Interface changes in a minibinder against a Pseudoalteromonas orphan protein

Target, an orphan protein from Pseudoalteromonas: MSNEKQIIAEVAKFSDLNAAFKAVEANIVELGEERVSWDGDTSQEAVIKNKRLVEYYNKQRLQLLELEPSLAESSVIN

Starting minibinder, 70 residues: MERLRRRFAEIAERVGEESPRKREFVERGAEVFLEKYGPTYSEDELRRAFANLSEEEIANVLIHFAVMHA

Here is the predicted structure of the unmutated complex.
């Protein structure tokens, strides 16, 4: 069993801030695609939760951009 | 786990010379990382995971944990 392989892979993956940035933007994109698929039967609570999650991940996205502005060059959101 | 914590603190200090904001995230990320993995992995295992990374790369890992796992 190689528990160590798991931590090695995770550390290697995030040694570049682009990986974190792409993960955050993918979360935002997924939430947007989810929102577009909803119809009039979708509860108001689910819509509000989706919006709050988008805001949460966008805060993370903005934090990364503050630390490393060059990440904007690879952005898929704007 | 003292050697790894000390290494992270040294990296945060060096990063802080150029970016106090990055220092904040590196320090926070170090605490998040160690809280998450310290109970499961030995210090030697964790140190080996960072063995081939530069200080800049280690700082990026810690920033990721500060932003996404805090």
């Amino acid at each position: 069993m190689s528990n160590e392989k798991q931590i090695i892979a995770e550390v290697a993956k995030f040694s570049d801030l682009n990986a974190a940035f792409k993960a955050v933007e993918a979360n935002i994109v997924e939430l947007g695609e989810e929102r577009v698929s909803w119809d009039g039967d979708t509860s108001q609570e689910a819509v509000i939760k989706n919006k709050r999650l988008v805001e949460y991940y966008n805060k993370q996205r903005l934090q990364l951009l503050e630390l490393e502005p060059s990440l904007a060059e690879s952005s898929v959101i704007n | 786990m003292e050697r790894l914590r000390r290494r992270f603190a040294e990296i945060a200090e060096r990063v802080g010379e150029e970016s106090p904001r990055k220092r904040e995230f590196v320090e926070r990320g170090a605490e998040v990382f160690l809280e998450k993995y310290g109970p499961t992995y030995s210090e030697d295992e964790l140190r080996r995971a960072f063995a081939n990374l530069s200080e800049e790369e280690i700082a990026n890992v810690l920033i990721h944990f500060a932003v996404m796992h805090a």

The site is mostly helical. Target I7, I8, V11, F14, L17, A20, L64 and L67 form a hydrophobic surface, bordered by the target's acidic E4, E10, E66 and E68. The binder meets it with helices 2, 3 and 4 and their connecting loops.

Structures and outcomes alike come from computation, and none is measured experimentally. Each variant is made from, and compared with, the best design so far, called the parent. Residues belong to the binder unless marked as the target's.

1. E13R/R47M comes out far ahead in the prediction and becomes the parent. Neither position 13 in helix 1 nor position 47 in helix 3 touches the target consistently, before or after. Elsewhere, V61 and F65 gain packing against target F14, and F33 moves from target I7 to V11. The effect may be indirect, since no contact of the changed residues explains it.

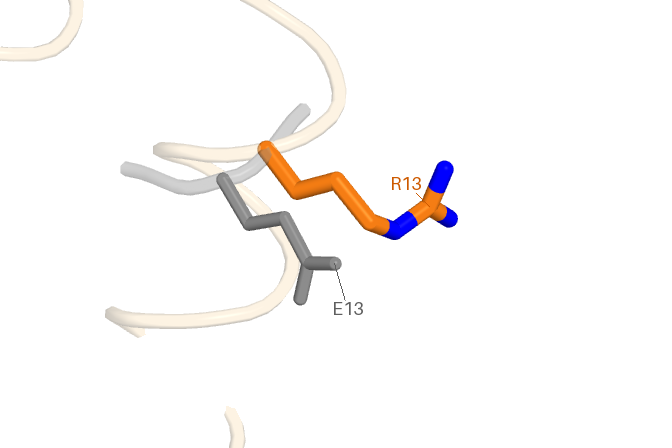
The E13R change, with the old side chain gray and the new one orange; target residues, blue in close-ups, are too distant to appear here. The close-ups each come from a single predicted structure, whose polar contacts are dashed; some don't hold up in repeat predictions, and the text doesn't count them.

2. With E45L/I63T, predicted affinity is much lower. In helix 3, L45 replaces a like-charge approach to target E4 with packing against target E4 and I7. In helix 4, I63 spans target L17 and L67, whereas the smaller, polar threonine reaches only the first. Losing this hydrophobic bridge plausibly outweighs any relief of repulsion.

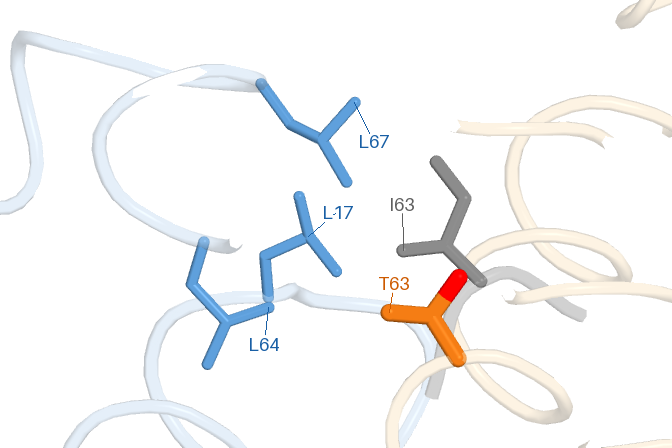
I63T beside target L17, L64 and L67.

3. E17R/E56R/M68F is expected to be a stronger binder, and all three changes are carried forward. R17 in helix 1, like the glutamate before it, has no lasting contact. In helix 4, the previously unengaged position 56 now forms a salt bridge with target E68. M68 lies against target V24 and Q60, while F68 covers target A20, Q60 and L64. Both the added positive charge and the hydrophobic ring suit this surface, but their contributions cannot be separated.

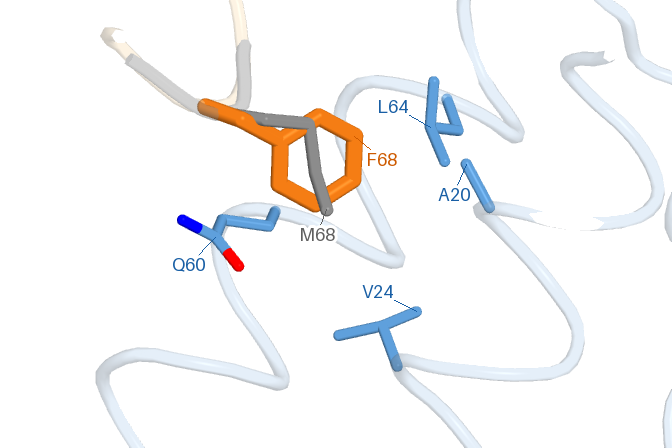
M68F among target A20, V24, Q60 and L64.

4. A49R/H64M falls far behind in the prediction. R49 in helix 3 retains alanine's packing against target I7 and I8 and adds a salt bridge to target E4. M64 in helix 4 extends histidine's contact with target F14 to target L17, A20 and L64. These added contacts do not explain the decline. Arginine may crowd a space suited to alanine, or position 64 may need a ring.

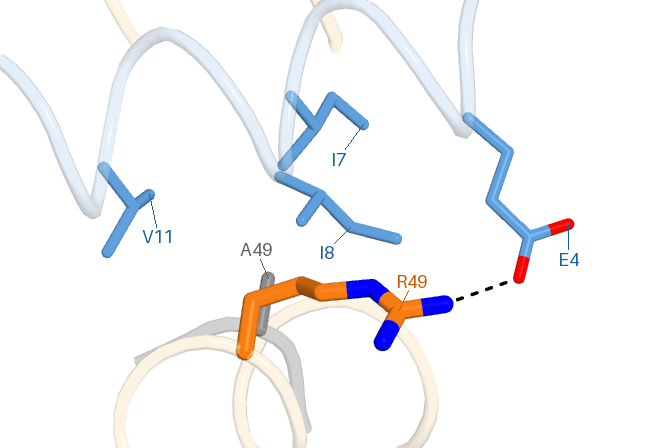
A49R with target E4, I7, I8 and V11.

5. F25L/F68Y is markedly inferior by the score. In helix 2, L25 keeps target L67 but loses target Q63. Y68 leaves target A20, Q60 and L64 for target A23, V24 and N27, hydrogen bonding to the last. The hydroxyl may draw the ring away from its hydrophobic seat, although reduced packing at position 25 could also be responsible.

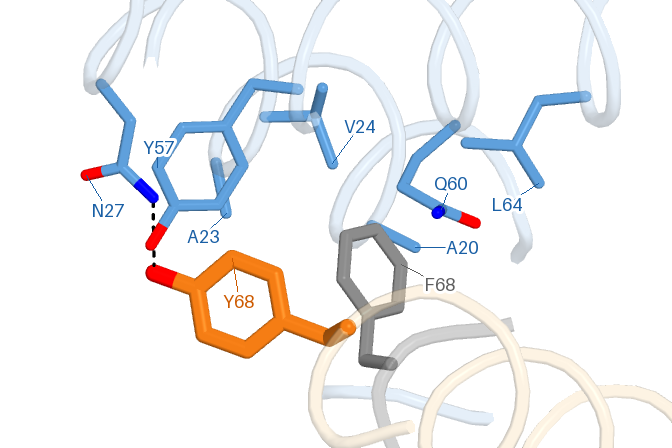
F68Y with nearby target residues, including A20, V24, N27, Q60 and L64.

6. R28E/V32L/F68L leaves predicted affinity about the same, and the parent stays. Positions 28 and 32 in helix 2 make no persistent contact in either form. L68 keeps target Q60 but gives up target A20 and L64, which suggests that a smaller hydrophobic residue can serve here.

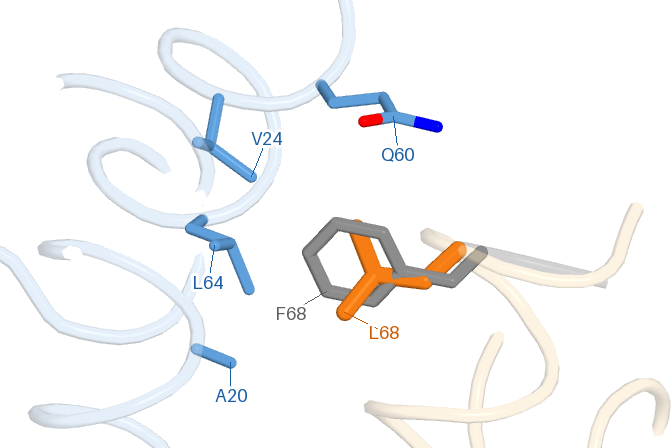
F68L near target A20, V24, Q60 and L64.

7. R21Q/F50V comes out level in the prediction and is not kept. In helix 2, Q21 replaces the salt bridge to target E66 with a hydrogen bond and still rests against target E66 and L67. In helix 3, V50 only grazes target V11, which phenylalanine contacts more fully. Neither the charge at 21 nor the ring at 50 appears essential.

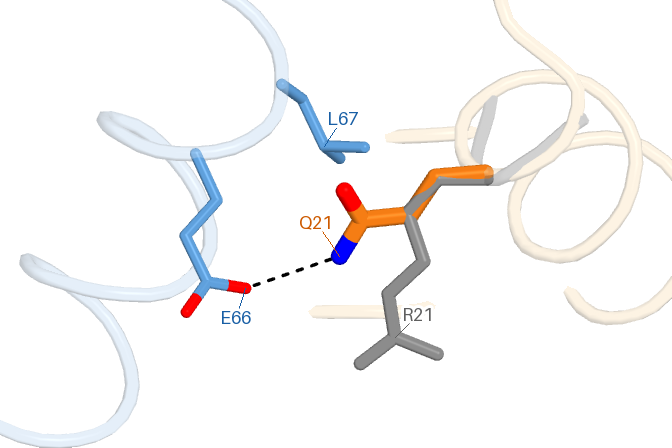
R21Q next to target E66 and L67.

8. R21L/Y41M/F50A is expected to be a weaker binder. L21 preserves arginine's packing but has no polar bond to target E66. In the loop, M41 keeps target I7 and loses target N3, while A50 no longer reaches target V11. The salt bridge from R56 to target E68 also disappears. Several modest losses may be adding up.

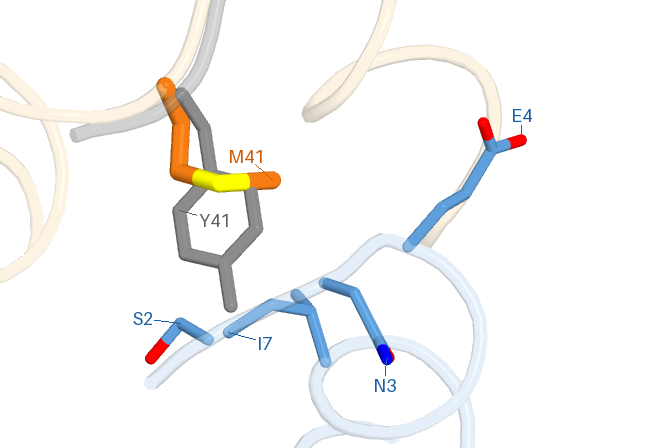
Y41M with target S2, N3, E4 and I7.

9. For K22N/F33M, the score is essentially unchanged, and the parent is retained. Both changes lie in helix 2. N22 stays against target L67 and hydrogen bonds to its backbone, but the salt bridges from positions 22 and 56 to target E68 are lost. M33 lacks the ring's contact with target V11. These interactions seem dispensable, unless the new hydrogen bond compensates.

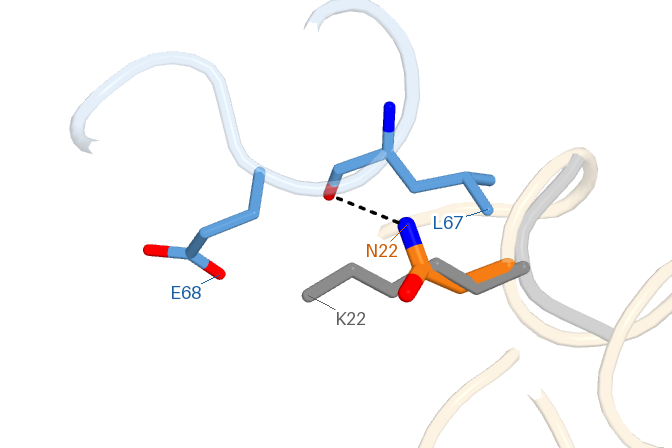
K22N alongside target L67 and E68.

10. R48K/F50L roughly ties with the parent in the prediction and does not replace it. In helix 3, K48 maintains the salt bridge to target E4 and adds packing there, and L50 maintains contact with target V11. Each change conserves the chemistry of its position, which probably explains the tolerance.

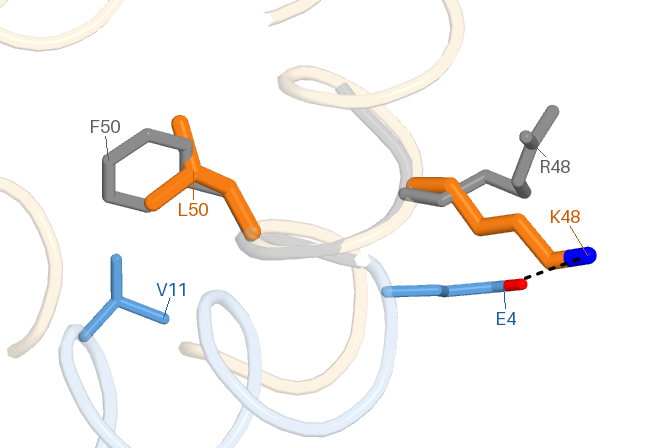
R48K and F50L with target E4 and V11.

11. Predicted affinity is far lower for R48H/F68N. H48 offers target E4 a hydrogen bond in place of a salt bridge. N68 loses target A20 and L64 and only brushes target Q60, and R56 no longer pairs with target E68. A short polar amide is a poor match for the surface that F68 covers, a likely cause, though not an isolated one.

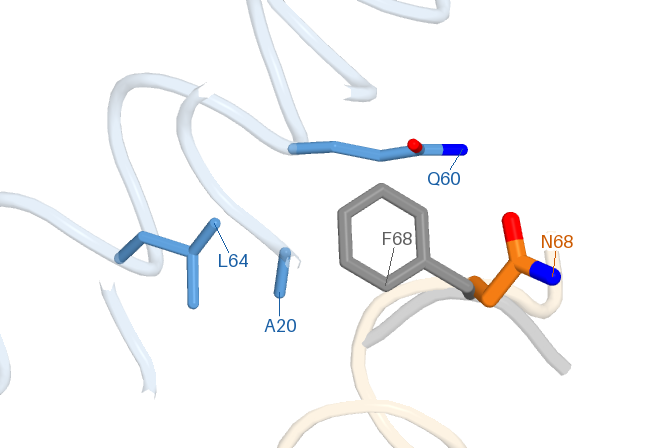
F68N near target A20, Q60 and L64.

12. F33M/I63F/F68N comes out far behind in the prediction. M33 loses target V11, as it does without evident cost in variant 9. F63 still spans target L17 and L67, while N68 trades the ring's packing for a hydrogen bond to target Q60. The recurrence of F68N in a large decline points to a need for hydrophobic character at 68, although extra bulk at 63 may contribute.

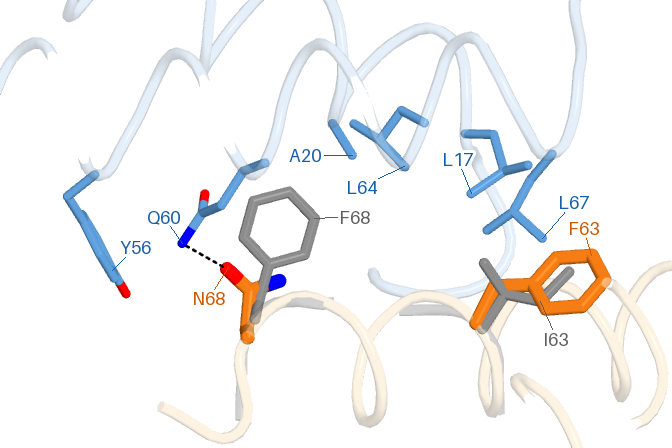
F68N and I63F with target L17, A20, Y56, Q60, L64 and L67.

13. Y41M/E45T is comparable to the parent by the score and is not adopted. M41 contacts target N3 and I7 as tyrosine does, and T45 sits against target E4 without glutamate's like charge. Removing that repulsion brings no net gain in this pairing. The result also suggests that Y41M alone does not account for variant 8.

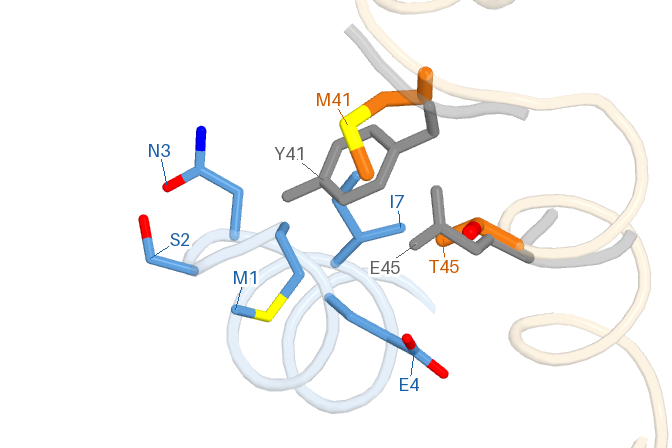
Y41M and E45T beside target M1, S2, N3, E4 and I7.

14. Y37K/H64Y is expected to bind about as well as the parent, which stays. In helix 2, K37 remains against target I7 and turns a hydrogen bond with target E10 into a salt bridge. Y64 keeps target F14 and adds target A20. Set beside variant 4, this is consistent with a preference for an aromatic ring at 64.

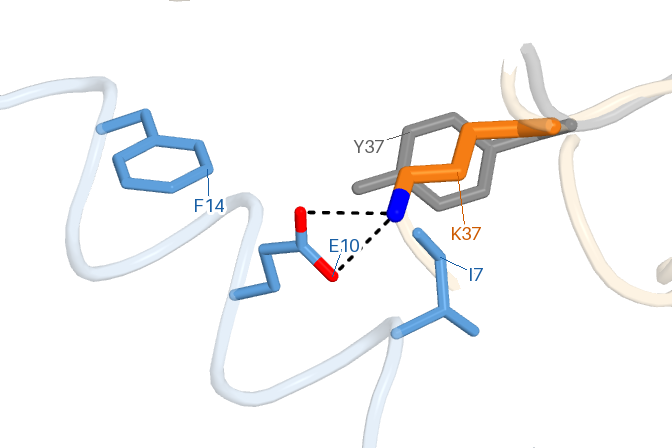
Y37K with target I7, E10 and F14.

15. K22S/E45K/H64V is greatly inferior by the score. S22 loses target E68 and scarcely reaches target L67. K45 removes the like charge near target E4 but forms no stable contact. V64 retains target F14 and adds target A20, while neighboring I63 loses target L17. Since variant 9 tolerates losing the bridges to target E68, the missing ring at 64 or the reduced packing at 22 is a likelier cause.

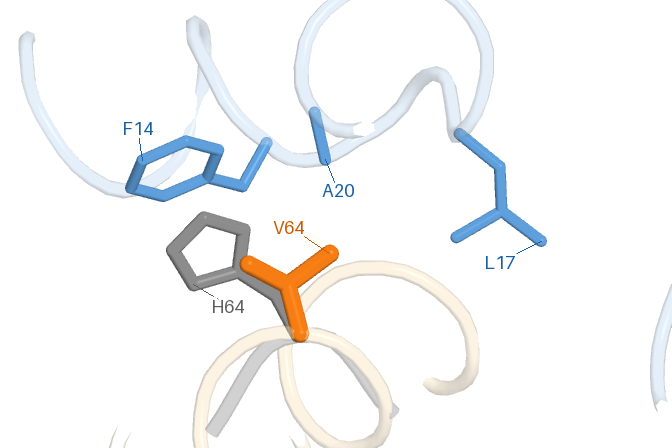
H64V among target F14, L17 and A20.

16. With L46W/N60L, predicted affinity is lower. In helix 3, W46 adds target V11 to leucine's contact with target I7, while Y37 loses target I7. In helix 4, L60 still lies against target S15 and L17 but cannot make asparagine's hydrogen bond to the backbone of target S15. Either that loss or crowding by tryptophan could explain the decline.

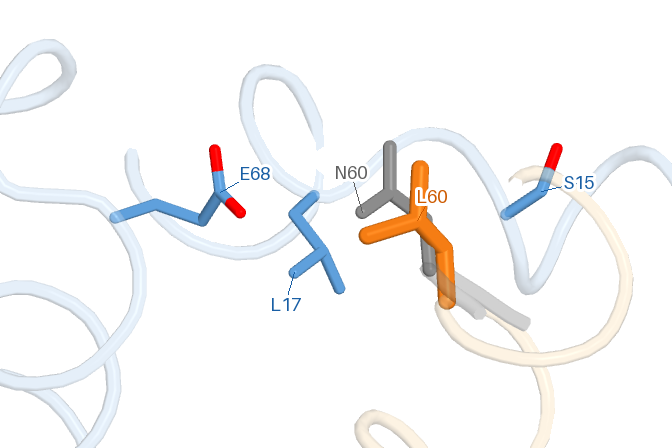
N60L with target S15, L17 and E68.

The best design is variant 3, which carries E13R/E17R/R47M/E56R/M68F. It comes out far ahead of the start in the prediction, and its interface is modelled with confidence.

Final sequence: MERLRRRFAEIARRVGRESPRKREFVERGAEVFLEKYGPTYSEDELMRAFANLSEREIANVLIHFAVFHA

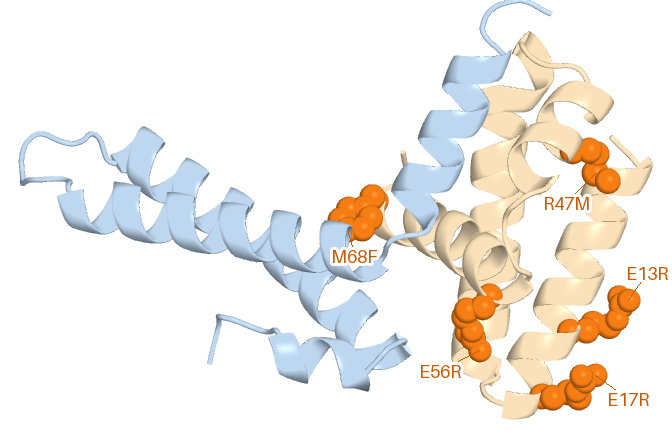
The final complex, with the target pale blue, the binder pale orange and side chains that differ from the start as orange spheres.

The predictions favor a binder that covers the target's hydrophobic surface closely, especially through helix 4. Because every variant combines changes, the preferences at single positions are inferences. They point to phenylalanine or leucine at 68, an aromatic ring at 64 against target F14, and isoleucine at 63 across target L17 and L67. They also support keeping N60 for its bond to the backbone of target S15, F25 against target Q63 and L67, and a small residue at 49 beside target I7 and I8. Phenylalanine, leucine or valine serves at 50.

Along the acidic border, the predictions accept basic or hydrogen-bonding residues: arginine or glutamine at 21, lysine or asparagine at 22, tyrosine or lysine at 37, and arginine or lysine at 48. Both improvements include glutamate-to-arginine changes, so a less negative binder may help, though several individual salt bridges appear replaceable. The predictions disfavor variants with asparagine or tyrosine at 68, threonine or phenylalanine at 63, no ring at 64, or added bulk at 46 or 49, even when new contacts form.